The starting design is a nanobody directed at the molybdopterin synthase sulfur carrier subunit from Halobacteria. All structures and binding outcomes here are computed predictions, with no experiment behind them.

Target sequence: MHVAFVTYATIRDSIGEKRLEREFESGTTVGAALTALADEYENLGPLLFDSDGDLRPNVNVLVDEENVRNGEGPATVLSDGATVSLAPGVAGGRR

Starting nanobody: EVQLVESGGGLVQPGGSLTLSCAASGFTVSNSYMAWYRQAPGKKRELVAGILSSGFILYMDSVKGRFTISRDNAKNSVYLQMNSLRAEDTAVYYCATLEHDGRVVTFVWGQGTLVTVSS

Structure prediction before any mutation:
């Protein structure tokens, strides 16, 4: 199963890439995929998750352009060819 | 060769406690993604708790305050302390780690240990 990650602002800076692709086994949830990505990039975990391990409220995770908070959240199952967008909320937009 | 061996499952009453163990070989747990997943009959396998390679810890909402993940680097093992157990916690529990091979991310699973919560 192929998944593309598209990253913005401070998340993009911590990874060093705008777009990256990873292969996961079928049935992988967006939550599991994000834990795997945060495992690969040491500074990513604190940008995505708070100290209690919850996805930070100001981090937007979109699966194929739909915010996961409007559905099953981290339990959202990814499909082959899915695009996961990771953006901080208003942080990159401030002057 | 990466191997994971779970133990500690069994029958326990509601409200009881149980400690699951995961012994790892072929790598060191101190620098590795380690997680517990569970699968109840007819359900999808779901993340219960995880420790990232950085040491960052995650829990699913339904187990927060009841379950604690920890590791013992000297024994190269990971544990799941389960307290205040409920019938809905009945599942096969799997220990997991990750292997990265270029762009391929592979979850490596143990054989699983059955936890049954029943009066």
């Amino acid at each position: 199963m192929h998944v593309a990650f598209v990253t913005y602002a401070t998340i993009r800076d911590s990874i060093g890439e705008k777009r990256l692709e990873r292969e996961f086994e079928s049935g992988t949830t967006v939550g599991a995929a994000l834990t795997a990505l945060a495992d690969e990039y040491e500074n990513l975990g604190p940008l995505l998750f708070d100290s209690d391990g919850d996805l930070r409220p100001n981090v937007n995770v979109l699966v194929d352009e739909e915010n996961v908070r409007n559905g099953e959240g981290p339990a959202t199952v990814l499909s082959d060819g899915a695009t996961v967008s990771l953006a901080p909320g208003v942080a990159g937009g401030r002057r | 060769e990466v191997q994971l061996v779970e133990s500690g499952g069994g029958l326990v009453q509601p409200g009881g406690s149980l400690t699951l163990s995961c012994a790892a070989s072929g790598f060191t747990v101190s620098n590795s993604y380690m997680a517990w997943y569970r699968q109840a009959p007819g359900k999808k396998r779901e993340l219960v708790a995880g420790i990232l390679s950085s040491g960052f810890i995650l829990y699913m909402d339904s187990v927060k305050g009841r379950f604690t993940i920890s590791r013992d680097n000297a024994k190269n093992s990971v544990y799941l302390q389960m307290n205040s157990l409920r019938a809905e916690d009945t599942a096969v529990y799997y220990c997991a780690t990750l292997e990265h091979d270029g762009r391929v991310v592979t979850f490596v699973w143990g054989q699983g240990t059955l936890v049954t919560v029943s009066s």

Residues are numbered sequentially along each chain, not by an antibody scheme. The binder's Tyr33 in CDR1, Leu52 and Ser53 in CDR2, and Leu98 in CDR3 gather on the target helix carrying Thr35, Ala36, Ala38 and Asp39. Phe56 and Leu58 of CDR2 rest against the target's Phe49. CDR3 also runs along a target strand, where the backbones of binder Arg103 and Val105 hydrogen-bond to that of target Glu23.

## Trial 1: R103K

The R103K variant is compared with the starting nanobody, our initial working design, and its predicted binding is about the same. Lysine keeps the backbone bond to target Glu23 but trades the salt bridge with Glu21 for packing on Arg22, while binder His100 gains a hydrogen bond to target Asp39. These changes may balance out. Arginine stays.

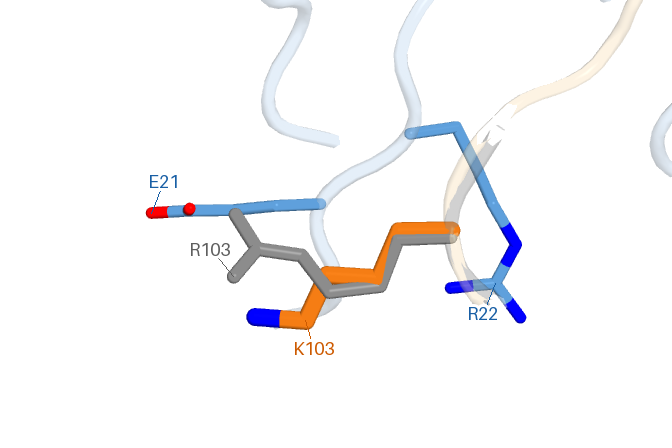
R103K beside target Glu21 and Arg22, with the old side chain gray, the new one orange and target residues blue. Each close-up shows one of several predicted models, with close polar atoms joined by dashes; some don't hold up in repeat predictions, and the text doesn't count them.

## Trial 2: I57T and R103G

Per the model, I57T with R103G probably lowers affinity sharply. Binder Ile57 only grazes target Gly53, whereas Arg103 bonds to the target strand. The variant cannot be placed reliably and is dropped. Glycine may make CDR3 too flexible, but either mutation could be responsible.

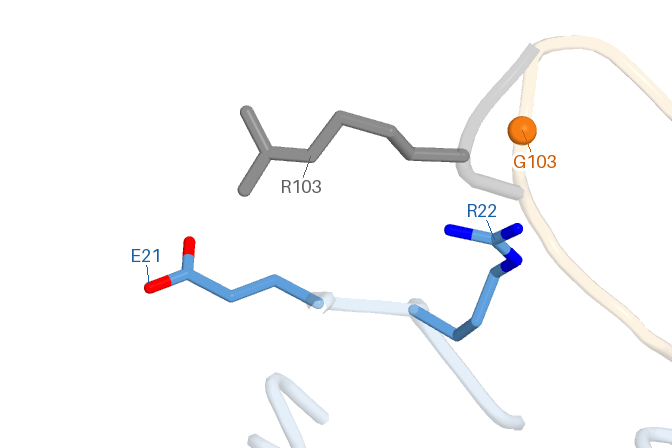
R103G with target Glu21 and Arg22.

## Trial 3: R103E and V104Y

Under R103E and V104Y, predicted binding is worse. Glutamate keeps the backbone bond but puts a like charge near target Glu21, where arginine makes a salt bridge. Tyrosine lies against target Glu23 as valine does. Repulsion and added bulk cannot be told apart as causes, and neither mutation is kept.

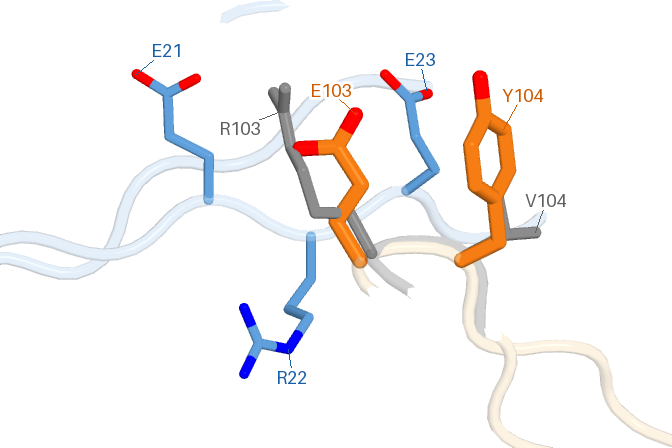
R103E and V104Y with target Glu21, Arg22 and Glu23.

## Trial 4: L58V

Set against the working design, L58V is predicted to bind better. Leucine touches target Thr35, Phe49 and Gly53, while valine here retains only Phe49. Elsewhere, binder Tyr59 gains a backbone hydrogen bond with target Gly53, Lys64 packs against target Asp54, and His100 bonds to target Asp39. The shorter side chain may let neighbouring backbones settle closer. L58V is carried forward.

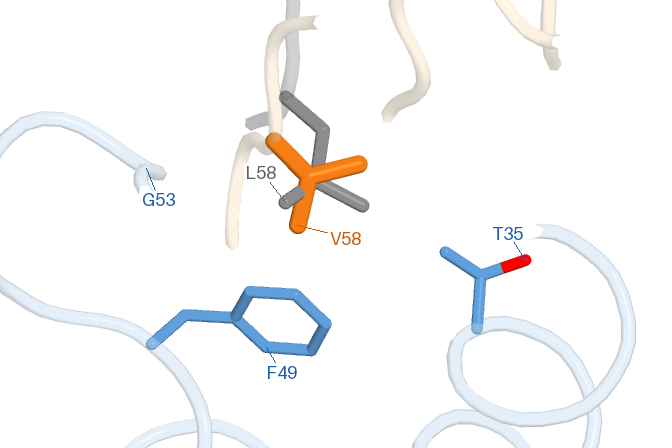
L58V with target Thr35, Phe49 and Gly53.

## Trial 5: F56T

The model suggests that F56T greatly lowers affinity. The binder's phenylalanine covers target Gly45, Pro46 and Phe49, and with threonine no dependable complex emerges. Lost nonpolar coverage may matter in this sequence background. The working design is unchanged.

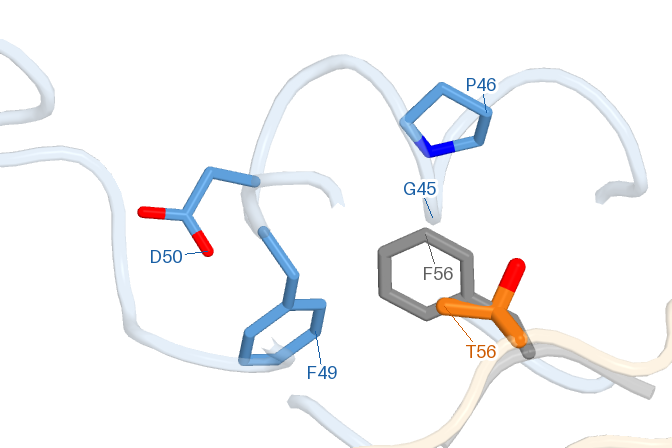
F56T with target Gly45, Pro46, Phe49 and Asp50.

## Trial 6: Y33Q and V58K

With Y33Q and V58K, modelled binding is far worse. Glutamine removes a tyrosine that hydrogen-bonds to target Thr35 and lies against Thr35 and Asp39. Lysine brings a charge to the position facing target Phe49. Either could be costly, but the variant's placement is too uncertain to say. Both are discarded.

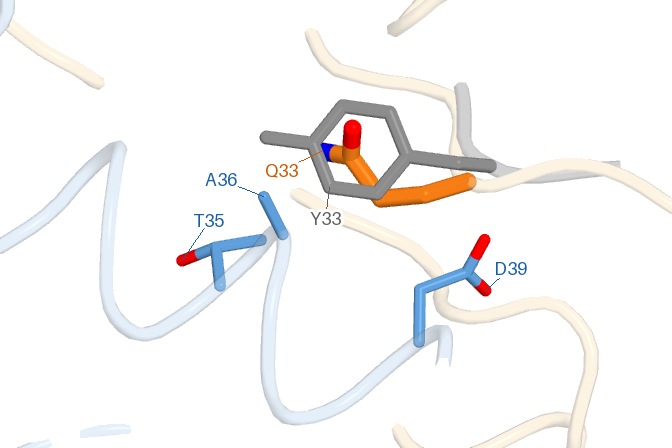
Y33Q with target Thr35, Ala36 and Asp39.

## Trial 7: Y33W and F56L

The variant carrying Y33W and F56L is judged far worse in predicted binding. Tryptophan is larger than tyrosine and lacks its hydroxyl, which may spoil the fit at target Thr35. Leucine offers less surface to the patch around target Phe49. No trustworthy structure is available to check either idea, and the pair is dropped.

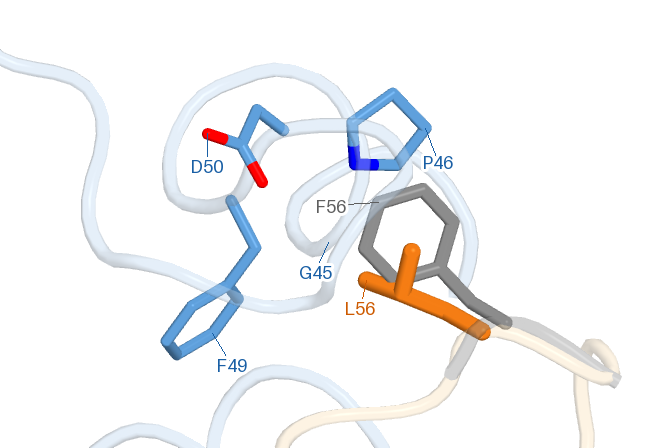
F56L with target Gly45, Pro46, Phe49 and Asp50.

## Trial 8: Y33R and V104H

According to the model, Y33R with V104H probably weakens affinity severely. Positive charge might seem to suit target Asp39, but arginine gives up the ring lying on that helix, while histidine replaces the valine against target Glu23. The new contacts cannot be established, and neither mutation is retained.

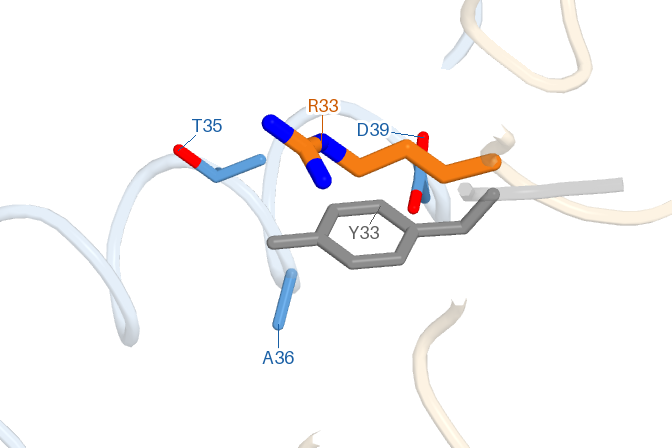
Y33R with target Thr35, Ala36 and Asp39.

## Trial 9: Y33K and F107Y

Under Y33K and F107Y, expected binding is far worse. Lysine removes the ring from the target helix, and tyrosine adds a hydroxyl to the ring touching target Ala32. No convincing arrangement is found, so both are left behind. Repeated losses suggest that binder Tyr33 matters, though each replacement comes with another mutation.

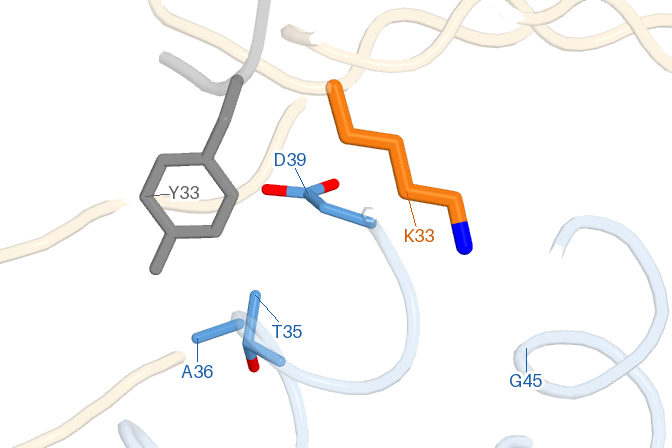
Y33K with target Thr35, Ala36, Asp39 and Gly45.

## Trial 10: L98I and R103E

Compared with the working design, L98I with R103E has better predicted binding. Isoleucine keeps leucine's contacts with target Ala36 and Asp39. Binder Glu103 preserves the backbone bond to target Glu23 and adds packing on Arg22, despite the like charge of nearby Glu21.

By this stage binder Arg103 has no salt bridge to lose, which may help explain the contrast with trial 3, although the partner mutation also differs. Both mutations are carried forward, with the credit undivided.

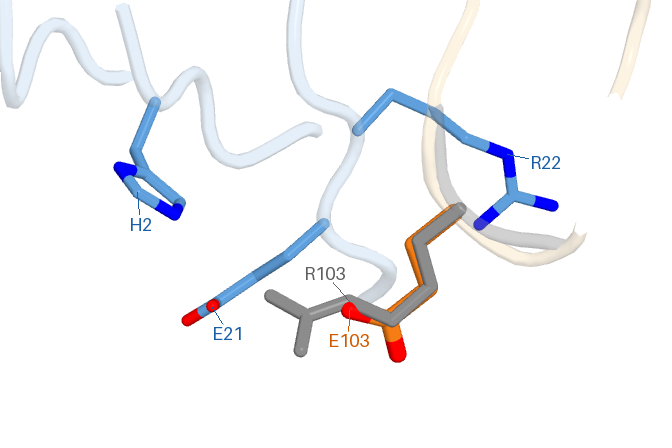
R103E with target His2, Glu21 and Arg22.

## Trial 11: V58L and V105A

Per the model, V58L with V105A probably causes a large drop in affinity. Leucine reverses the favourable mutation beside target Phe49, and alanine trims a side chain resting on target Arg22 and Phe24. Both could contribute, but the complex is not reliably modelled. The two valines stay.

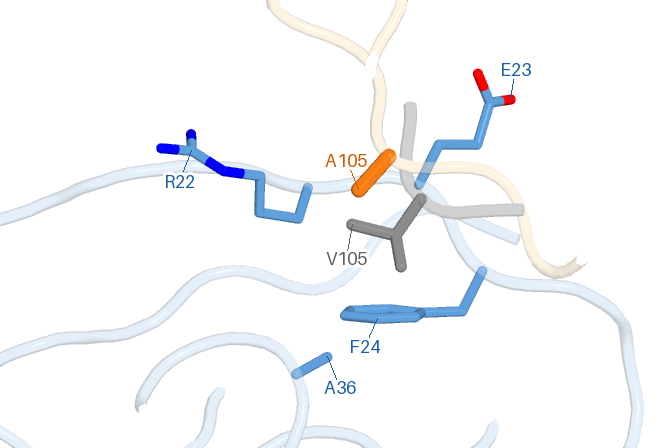
V105A with target Arg22, Glu23, Phe24 and Ala36.

## Trial 12: S53N and V58H

With S53N and V58H, computed binding is far worse. Binder Ser53 hydrogen-bonds to target Asp39 through both backbone and side chain, a geometry that the longer asparagine may not reproduce. Histidine is bulkier and more polar than the valine beside target Phe49. The variant finds no clear placement and is set aside.

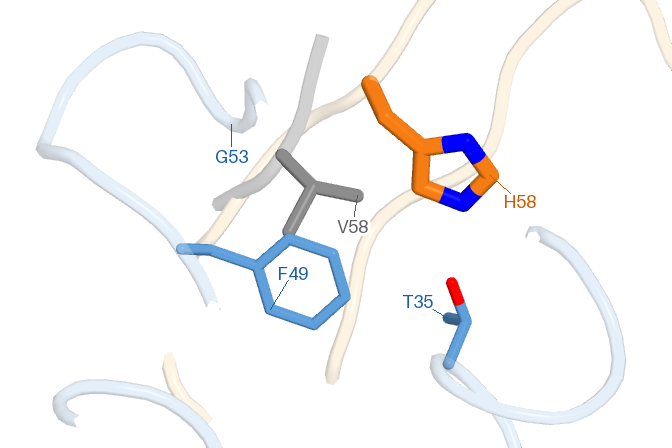
V58H with target Thr35, Phe49 and Gly53.

## Trial 13: F56T

F56T is assessed against the current working design, and its predicted binding is about equivalent. Threonine reaches target Gly45 and Phe49 but loses Pro46. The backbone of binder Gly102 gains a hydrogen bond to target Arg22 as Glu103 stops packing there, and binder Phe107 meets target Glu25.

The background differs from trial 5 only by L98I and R103E, so tolerance in CDR2 appears to depend on CDR3. Phenylalanine stays.

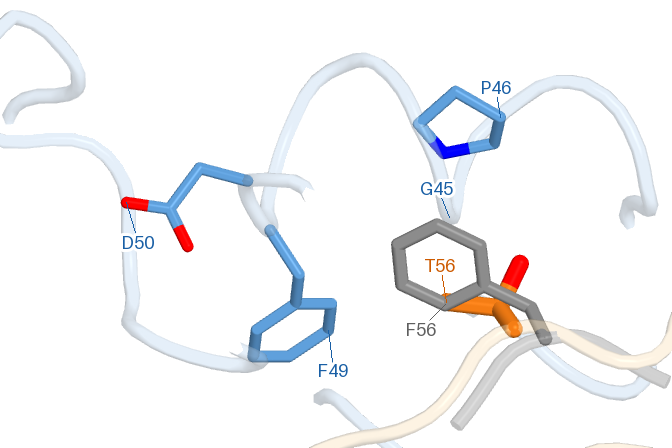
F56T beside target Gly45, Pro46, Phe49 and Asp50.

## Trial 14: V58L and H100Y

The model indicates that V58L with H100Y greatly reduces affinity. Leucine touches target Gly53 as well as Phe49. Tyrosine keeps histidine's packing on target Glu40 but exchanges the Asp39 hydrogen bond for bonding and packing with Arg22. Binder Glu103 and Val105 lose their packing on that arginine, and Leu52 leaves target Thr35. The new contacts may displace more useful ones, and the pair is dropped.

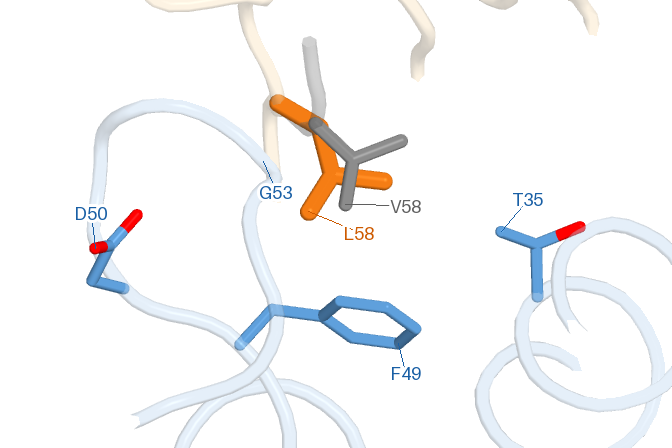
V58L with target Thr35, Phe49, Asp50 and Gly53.

## Trial 15: T106Y

Under T106Y, predicted binding is worse. Neither side chain makes a lasting target contact. Binder Lys64 gains a salt bridge with target Asp52, but His100 loses its bond to target Asp39, suggesting an indirect effect on the shape of CDR3. Threonine stays.

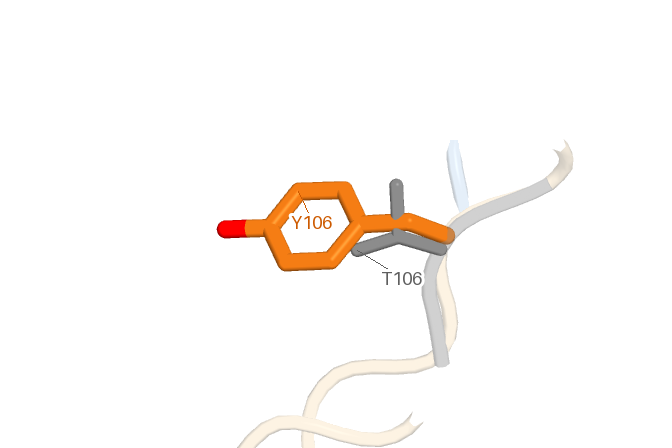
T106Y, with no target residue close enough to be drawn.

## Trial 16: F56M and I57Y

The variant with F56M and I57Y is predicted to bind better than the working design. Methionine covers target Gly45, Pro46 and Phe49 as phenylalanine does, and tyrosine, like isoleucine, only brushes Gly53. Binder Lys64 gains a salt bridge with target Asp52, and Phe107 gains contact with target Glu25. A subtle repositioning is plausible, but the local contacts do not reveal which mutation helps. Both are carried forward.

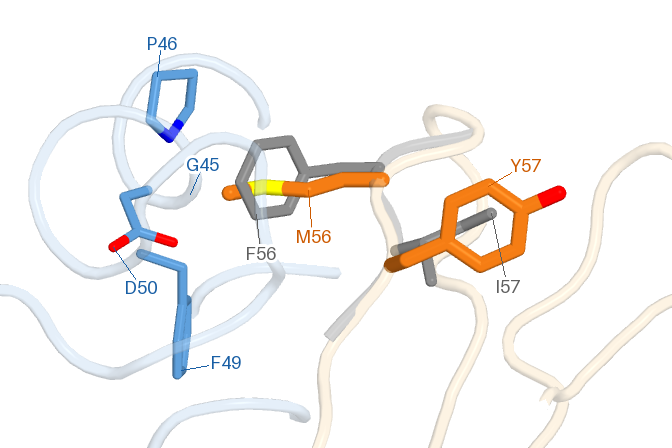
F56M and I57Y with target Gly45, Pro46, Phe49 and Asp50.

## Trial 17: L52H and Y59H

By the model's estimate, L52H with Y59H lowers affinity steeply. Binder Leu52 sits against target Thr35 and Ala38, where a polar ring may fit poorly. Binder Tyr59 bonds to target Gly53 through its backbone, which histidine could do in principle. With no credible complex, the cause remains open, and neither mutation is kept.

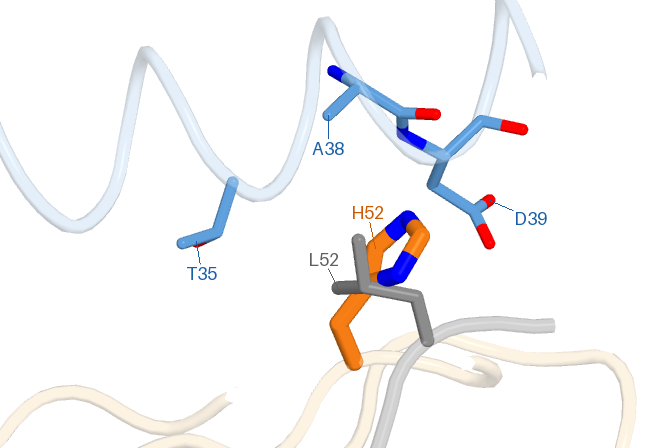
L52H with target Thr35, Ala38 and Asp39.

## Trial 18: V104R and V105L

With V104R and V105L, modelled binding is far worse. Arginine adds a salt bridge to the existing packing on target Glu23, and leucine retains valine's contacts with target Arg22, Glu23 and Phe24. Binder Ile98 loses touch with target Asp39. Extra bulk may shift CDR3, though the contacts hardly explain so large a loss. Both are discarded.

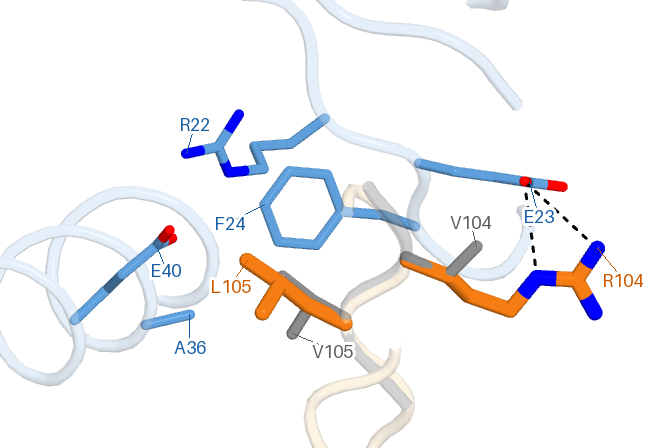
V104R and V105L with target Arg22, Glu23, Phe24, Ala36 and Glu40.

## The resulting design

The best design comes from trial 16 and carries F56M, I57Y, L58V, L98I and R103E. Its interface is modelled with confidence, and its predicted binding is far better than that of the starting nanobody.

Final sequence: EVQLVESGGGLVQPGGSLTLSCAASGFTVSNSYMAWYRQAPGKKRELVAGILSSGMYVYMDSVKGRFTISRDNAKNSVYLQMNSLRAEDTAVYYCATIEHDGEVVTFVWGQGTLVTVSS

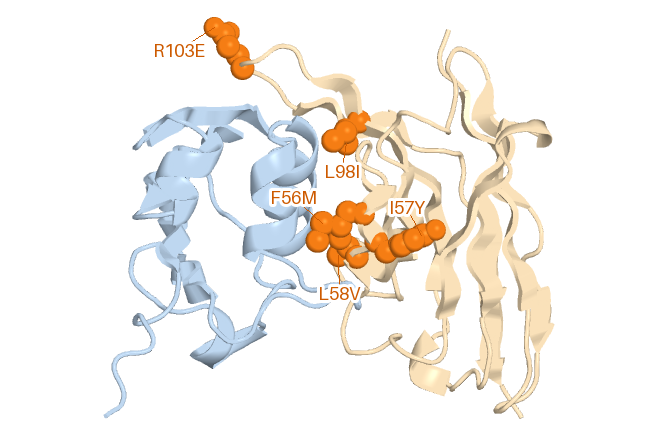
The final complex, with the target pale blue, the binder pale orange and side chains that differ from the start as orange spheres.

At the target helix around Thr35 and Asp39, the predictions favor a binder with aromatic Tyr33, aliphatic Leu52 and Ile98, and hydrogen bonds from Ser53 and His100. Support for these comes from contacts and paired mutations. Around target Phe49, they favor a small nonpolar valine at binder position 58, the only improvement isolated by a single mutation, along with Met56 paired with Tyr57. Nearby, the binder's Tyr59 backbone meets target Gly53, and its positive Lys64 complements target Asp52 and Asp54.

Along the target strand, they favor preserved backbone bonds to Glu23 and compact valines at binder positions 104 and 105, while position 103 accepts either charge in a suitable background. They argue against replacing binder Tyr33, placing larger or polar residues at position 58, and adding bulk at positions 104 to 106, even when that offers a new salt bridge.